The starting design is a nanobody that sits against helices of an OmpH family outer membrane protein from Bacteroidota, making contact through its CDR2 and CDR3 loops. All structures and binding changes described here are computed, and none has been measured.

Target sequence: MKNKVKSILFTLAIITSFNLNAQKLGHVNSQAIVQEMPDYESARQELESYKNDLSKELEMYQKLIMEFAQAYEEQKSGMSAESRQRKEADLMERQQNYEKKAYEAETKLQQKEQELLQAIMIKVNTAVQDLAKAEGYSYIFERTTLLHAGGDDISDKVRKKLGIVTSN

Starting nanobody: QVQLVETGGGLVQPGGSLKLSCAASGSISSFSAVGWYRQAPGKQRELVATMSRLGFIESEDSVKGRFTISRDNAKNTVYLQMNSLKPEDTAVYYCNAYADYRPRRNYWGQGTQVTVSS

Here is the predicted structure of the unmutated complex.
Amino acid sequence: MKNKVKSILFTLAIITSFNLNAQKLGHVNSQAIVQEMPDYESARQELESYKNDLSKELEMYQKLIMEFAQAYEEQKSGMSAESRQRKEADLMERQQNYEKKAYEAETKLQQKEQELLQAIMIKVNTAVQDLAKAEGYSYIFERTTLLHAGGDDISDKVRKKLGIVTSN
Amino acid sequence: QVQLVETGGGLVQPGGSLKLSCAASGSISSFSAVGWYRQAPGKQRELVATMSRLGFIESEDSVKGRFTISRDNAKNTVYLQMNSLKPEDTAVYYCNAYADYRPRRNYWGQGTQVTVSS
């Protein structure tokens, strides 16, 4: 009798310890919402303007190199071998400096792009966090990382919070 | 040296869908942009859609709302989801990856044929 009572109590404790954990789970397509943000188009236009400014700077360097190369081609038949070698080395150095400037421009463009997208992503992420707190979500997942999306799709609620017009 | 290989082209009826894939032999995240171009018979190659390294999209007006560019950097793959296909979408579709200021880093695939006809 005493052993059966202890076994029943142990079984009941195990059953009660597996109770509960109805966490509220959601998911959001934040990548789509970023592209729908009102400031997405202005950010895209700002990046394009910045790219054009960098392009103008590089075009000036390239034009100077082309002018020096053209002058060399016009003069080289009258130059000594030593003078030709020095001029060709100078042109090679100028081309290497241009390639360095082009690499630096790529880095600047990538940094500017990151800054512009991050500003929009912060607004979207803040809206998701505010919604999760207000509606009691334990976790909100990025939709594009899920193979199967159970729980609540909060994408339209986030759009509404951000002032984005939803279809329907 | 980066090689781009397109797949997913074919024959489809008007209103149908296709998804093109472009597998790269190297990291696509190192380019300024990746994208899709197309060339119909007797026409010049034209932009379809590009995506900048972090996700800014440019698309030709005639495909907006119907075609969606995406990518998976971990798989080094670029996609073009084509919906509501029309006969005028018939073309060879080319994958492209390029750096804006380094013209030697500009790579093209061999193309995949898309044909839209009843």

Numbering runs sequentially along each chain, without an antibody scheme. CDR2 gathers around the target's Glu113 and Tyr40, while CDR3 lies between the target's Lys51 and Glu106. Each variant is made from the parent sequence, the best design so far, and is compared with it. Substitutions are always in the binder.

## Variant 1: positions 101, 102 and 104

Tyr101 changes to Glu, Arg102 to Asn and Arg104 to His. The tyrosine fills a largely nonpolar patch including target Leu54, Leu58 and Leu109. Arg102 forms a salt bridge with target Glu106, and Arg104 grazes target Glu99.

This binder is a weaker predicted hit than the parent and has no reliable placement. Putting a carboxylate among leucines is probably costly, though any of the substitutions could contribute.

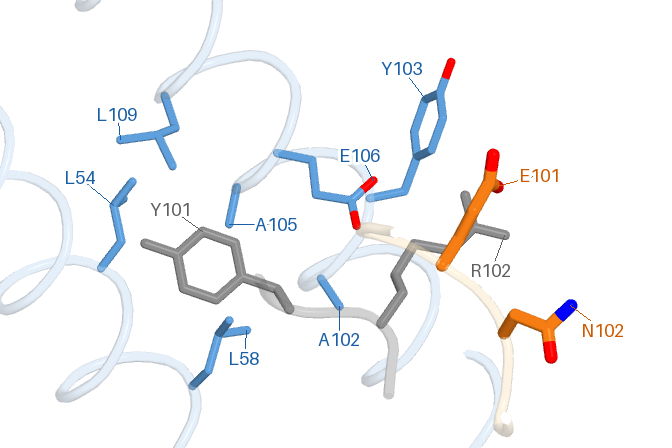
Tyr101 to Glu and Arg102 to Asn, overlaid on the parent's pose near target Leu54, Leu58 and Glu106, with old side chains gray, new ones orange and target residues blue. Dashes in these pictures mark polar contacts in a single prediction; the description keeps to bonds found in a majority of the models.

## Variant 2: position 55

Gly55, whose backbone hydrogen-bonds to target Glu113, becomes Asn. The result is probably a worse binder, and its pose is uncertain. The loop may need glycine's small size or backbone freedom here.

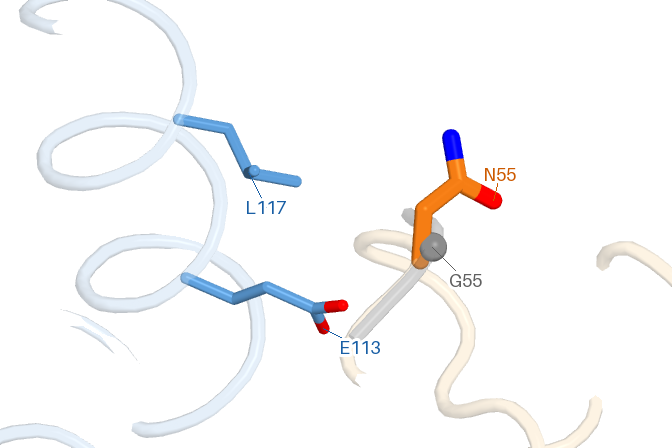
Gly55 to Asn, overlaid on the parent's pose near target Glu113 and Leu117.

## Variant 3: position 102

Arg102 to Met replaces a side chain that lies against target Tyr103 and pairs with target Glu106. Modelling suggests that this hinders recognition, leaving no dependable pose. Methionine keeps much of the length, so the missing charged, hydrogen-bonding tip may matter.

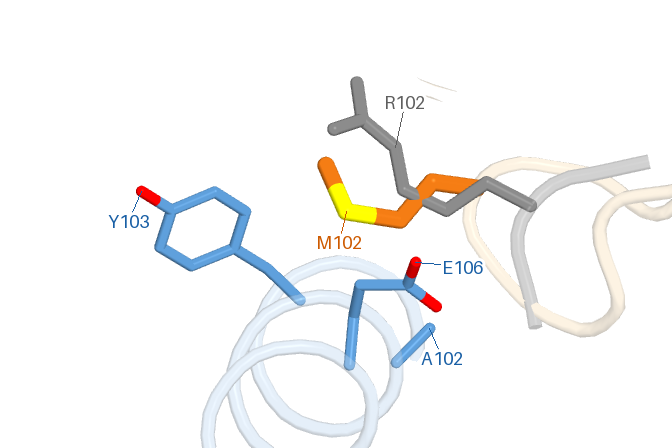
Arg102 to Met beside target Ala102, Tyr103 and Glu106.

## Variant 4: position 102

Arg102 to Gly removes the side chain that meets target Tyr103 and Glu106. The predicted hit is weaker than the parent, with an unresolved placement. Glycine offers neither charge nor contact surface, and may also loosen the loop.

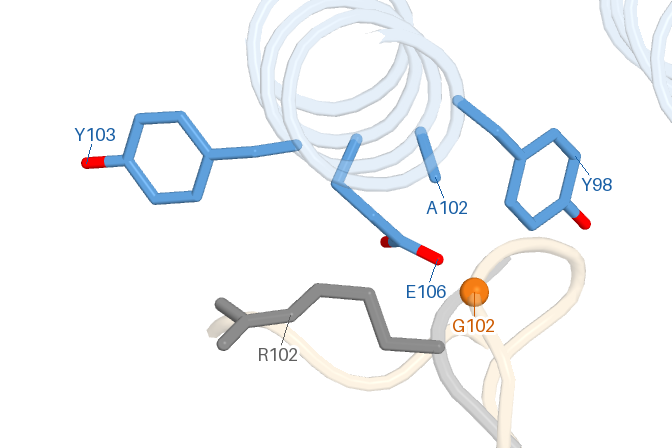
Arg102 to Gly beside target Tyr98, Tyr103 and Glu106.

## Variant 5: positions 53, 100 and 101

Arg53 becomes Ile, Asp100 becomes Leu and Tyr101 becomes Ile. Arg53 rests on target Gln110, Asp100 forms a salt bridge with target Lys51, and Tyr101 hydrogen-bonds to that lysine's backbone.

This is likely to be a worse binder, and no trustworthy pose emerges. Losing several polar groups together may outweigh any hydrophobic gain.

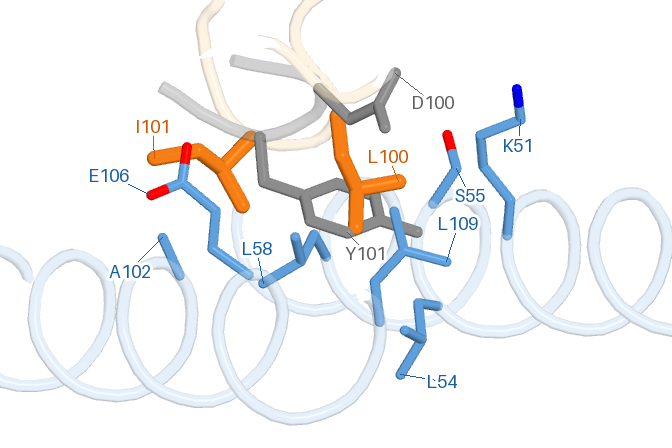
Tyr101 to Ile and Asp100 to Leu near target Lys51, Leu54 and Leu109.

## Variant 6: position 100

Asp100, which contacts target Lys51 and Leu109, becomes Asn. The calculation suggests poorer recognition and cannot place the binder reliably. Asparagine has nearly the same shape but no charge, so the salt bridge to Lys51 may matter in this parent.

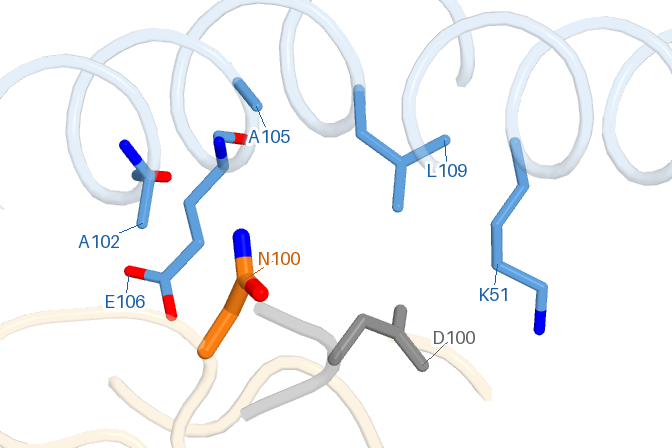
Asp100 to Asn, overlaid on the parent's pose near target Lys51, Glu106 and Leu109.

## Variant 7: position 99

Ala99, in only faint contact with target Glu106, becomes Tyr. This binder is a stronger predicted hit and becomes the parent.

The ring rests against Glu106, which gains hydrogen bonds from binder Ser32 and the backbone of binder Asp100. These gains apparently outweigh both the loss of binder Arg102's salt bridge and the closer approach of Asp100's negative charge to Glu106. One substitution can reorganize its neighbors' contacts.

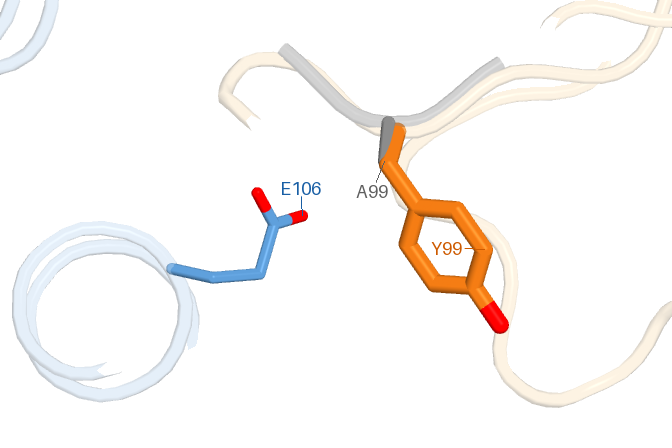
Ala99 to Tyr beside target Glu106.

## Variant 8: positions 53, 54 and 101

Arg53 changes to His, Leu54 to Phe and Tyr101 to Leu. The first touches target Gln110, the second target Glu113 and Gln114, and the third the leucine-rich patch. The combination is probably a better binder, and all three substitutions carry forward.

His53 keeps the Gln110 contact, and Phe54 extends to that residue too. Leu101 gives up the hydrogen bond to target Lys51 but stays among the leucines, while binder Ile57 reaches target Gln35. A better fit in either loop could explain the gain.

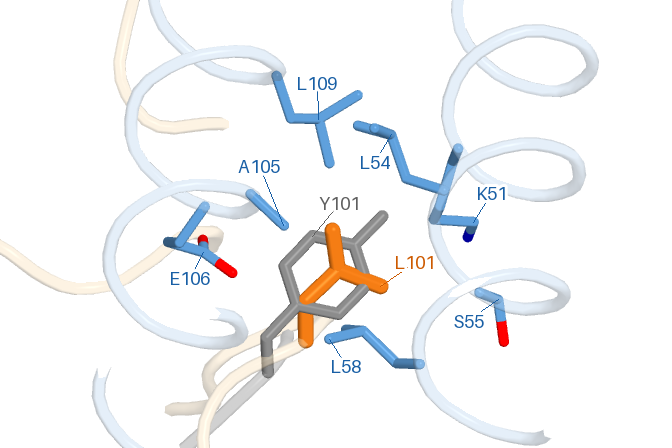
Tyr101 to Leu among target Leu54, Leu58, Ala105 and Leu109.

## Variant 9: position 99

Tyr99, which only brushes target Glu106 in this parent, becomes Gly. Modelling suggests that this hinders recognition, so tyrosine stays.

Glycine also brushes Glu106, but the backbone of binder Ser30 loses a hydrogen bond to target Gln110. Since tyrosine fares better than both alanine and glycine, its bulk may support the surrounding loops.

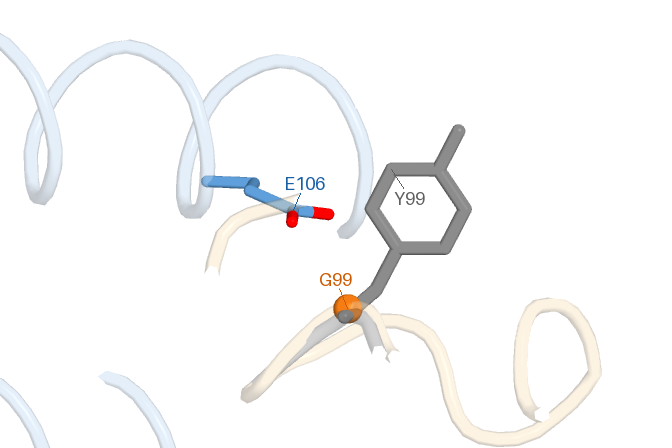
Tyr99 to Gly beside target Glu106.

## Variant 10: position 105

Arg105, which has no stable contact with the target, becomes Tyr. The predicted hit is stronger, and this becomes the parent.

The tyrosine only grazes target Glu99, and binder Arg102 loses contact with target Glu106. These contacts do not explain the improvement.

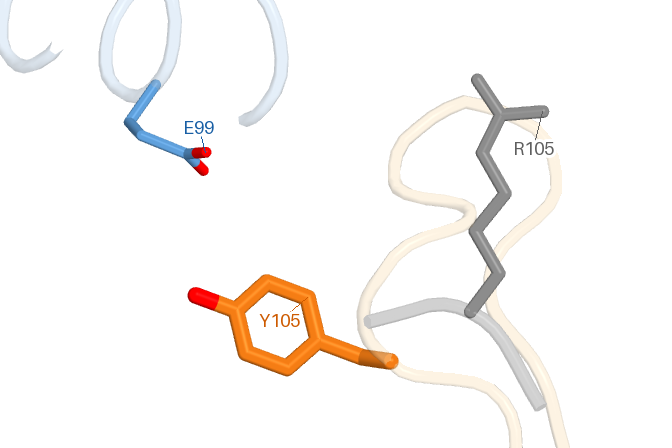
Arg105 to Tyr near target Glu99.

## Variant 11: positions 52 and 56

Ser52 changes to Arg and Phe56 to Ser. The serine hydrogen-bonds to target Glu113, while the phenylalanine covers a broad surface including target Tyr40, Leu47 and Leu117. This is likely to be a better binder, and both substitutions join the parent sequence.

Arg52 forms a salt bridge with Glu113, and Ser56 hydrogen-bonds to Tyr40. Binder Ile57 switches its backbone hydrogen bond from Tyr40 to target Gln35. Binder Phe54 loses its backbone bond to Glu113, and binder Asp100 its salt bridge to target Lys51. The new polar pairings may compensate, though neither substitution is tested alone.

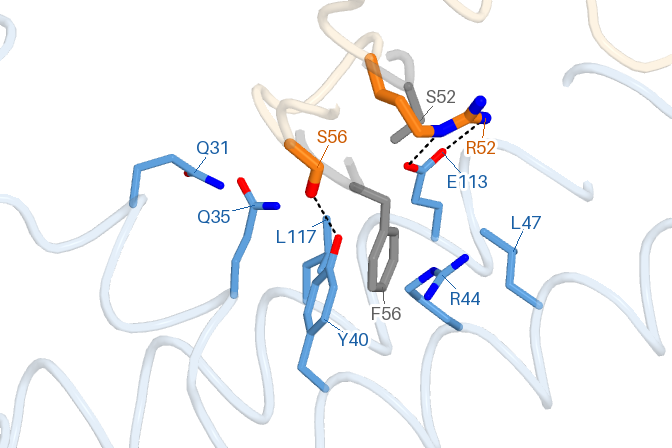
Phe56 to Ser and Ser52 to Arg near target Gln35, Tyr40 and Glu113.

## Variant 12: positions 53, 101 and 104

His53 becomes Arg, Leu101 becomes Tyr and Arg104 becomes Ser. His53 touches target Gln110, Leu101 occupies the nonpolar patch, and Arg104 now forms a salt bridge with target Glu99.

The calculation suggests much poorer recognition, with no settled pose. Serine cannot supply that salt bridge, and the two restored starting residues may no longer suit the altered interface.

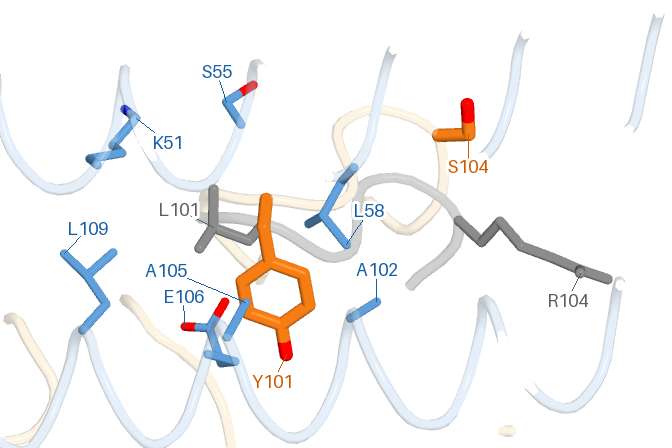
Leu101 to Tyr and Arg104 to Ser, overlaid on the parent's pose near target Lys51, Leu58 and Glu106.

## Variant 13: position 102

Arg102, here lying against target Ala102, Tyr103 and Glu106, becomes Leu. This binder is a far weaker predicted hit, and its placement is unreliable.

Arginine is thus favored even in a parent without its original salt bridge. Its reach and positive charge near an acidic surface may explain why methionine, glycine and leucine all fall short.

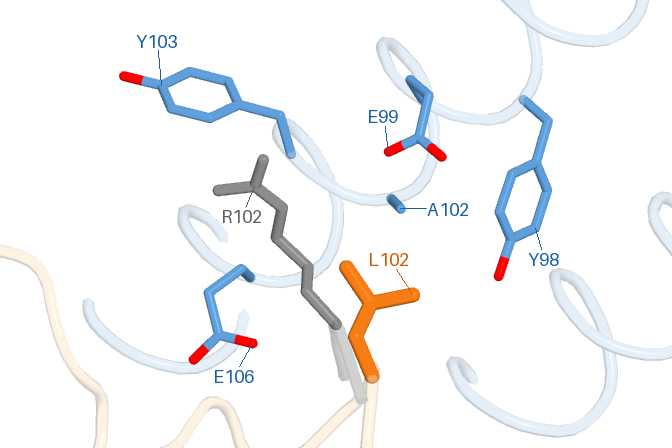
Arg102 to Leu, overlaid on the parent's pose near target Glu99, Tyr103 and Glu106.

## Variant 14: positions 31 and 101

Phe31 changes to His and Leu101 to Gly. Phe31 skims target Gln110, while Leu101 nestles against target Leu54, Ala105 and Leu109. The result is probably a much worse binder, with no dependable pose. Emptying the nonpolar patch is a plausible cause, although His31 may contribute.

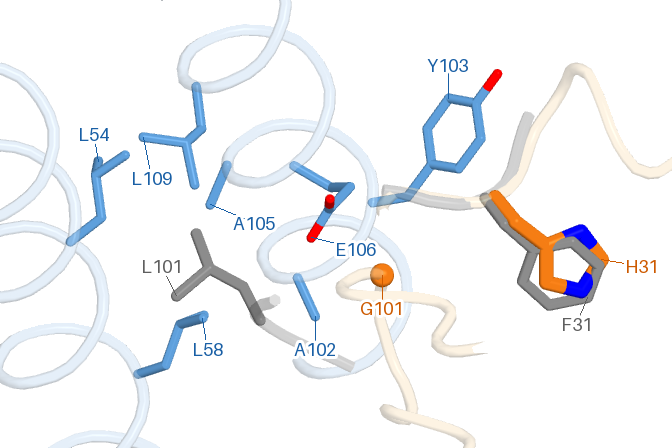
Leu101 to Gly and Phe31 to His, overlaid on the parent's pose near target Leu54, Leu58 and Leu109.

## Variant 15: positions 53 and 101

His53, next to target Gln110, becomes Arg, and Leu101, in the nonpolar patch, becomes Phe. Modelling suggests that the pair greatly hinders recognition.

Yet Arg53 adds a salt bridge to target Glu106, and Phe101 reaches target Lys51 and Leu58. The contacts do not account for the drop. Arg53 also appears in variant 12, so an aromatic ring at 101 cannot be singled out as the cause.

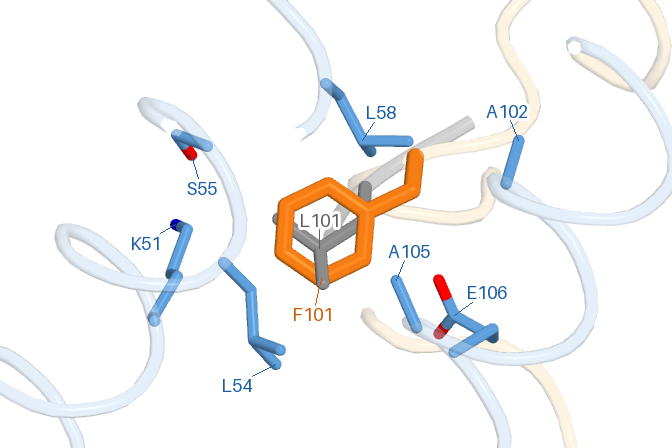
Leu101 to Phe among target Lys51, Leu54, Leu58 and Ala105.

## Variant 16: positions 32 and 54

Ser32 changes to Thr and Phe54 to Asn. Ser32 hydrogen-bonds to target Glu106, and Phe54 lies across target Gln110, Glu113 and Gln114. The predicted hit is far weaker, and the pose is uncertain. Asparagine may cover too little of the helix, or threonine's extra methyl group may disturb the hydrogen bond.

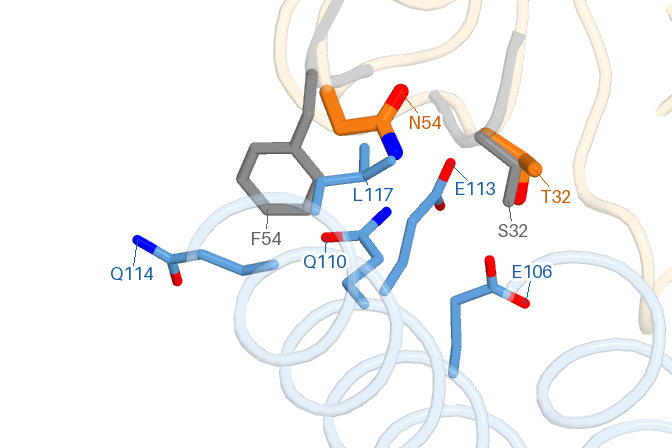
Ser32 to Thr and Phe54 to Asn, overlaid on the parent's pose near target Glu106, Gln110 and Glu113.

## Variant 17: positions 31 and 56

Phe31, at the fringe of target Gln110, becomes Tyr, and Ser56, hydrogen-bonded to target Tyr40, becomes Thr. This is probably a neutral change, and the parent is kept.

Tyr31 remains peripheral. Thr56 trades the hydrogen bond for contact with target Gln35, Tyr40 and Leu117, perhaps an even exchange.

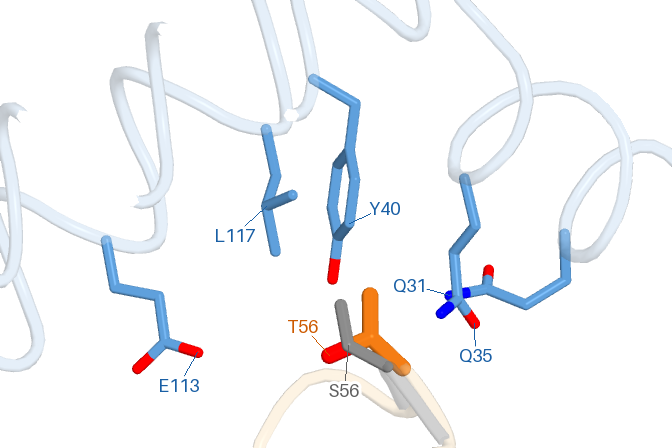
Ser56 to Thr near target Gln35, Tyr40 and Leu117.

## What the target favors

The best design overall is variant 11, which has a confidently modelled interface and is predicted to bind far better than the start. It carries Arg52, His53, Phe54, Ser56, Tyr99, Leu101 and Tyr105.

Final nanobody: QVQLVETGGGLVQPGGSLKLSCAASGSISSFSAVGWYRQAPGKQRELVATMRHFGSIESEDSVKGRFTISRDNAKNTVYLQMNSLKPEDTAVYYCNAYYDLRPRYNYWGQGTQVTVSS

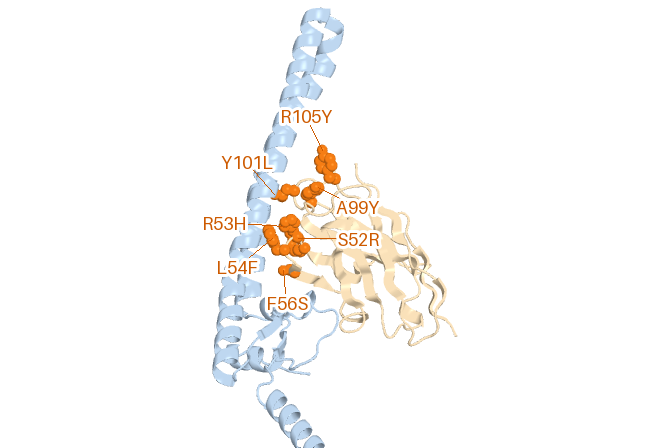
The whole final complex, with the target pale blue, the binder pale orange and side chains that differ from the start as orange spheres.

In CDR3, the predictions favor a hydrophobic side chain at 101 against target Leu54, Ala105 and Leu109. Leucine serves in the best design, though it is never tested alone. Single substitutions support Asp100, Arg102 and tyrosines at 99 and 105. Target Glu106 takes hydrogen bonds from binder Ser32 and the CDR3 backbone, while target Glu99 pairs with binder Arg104.

In CDR2, the favored combination has Arg52 paired with target Glu113, rings at 53 and 54 against target Gln110, glycine at 55, and a small hydroxyl-bearing residue at 56 beside target Tyr40.

The predictions argue against replacing Arg102 or Gly55, neutralizing Asp100 and shrinking Tyr99. With less certainty, because the substitutions come in groups, they also disfavor a charge or a gap at 101, asparagine at 54 and a return to Arg53.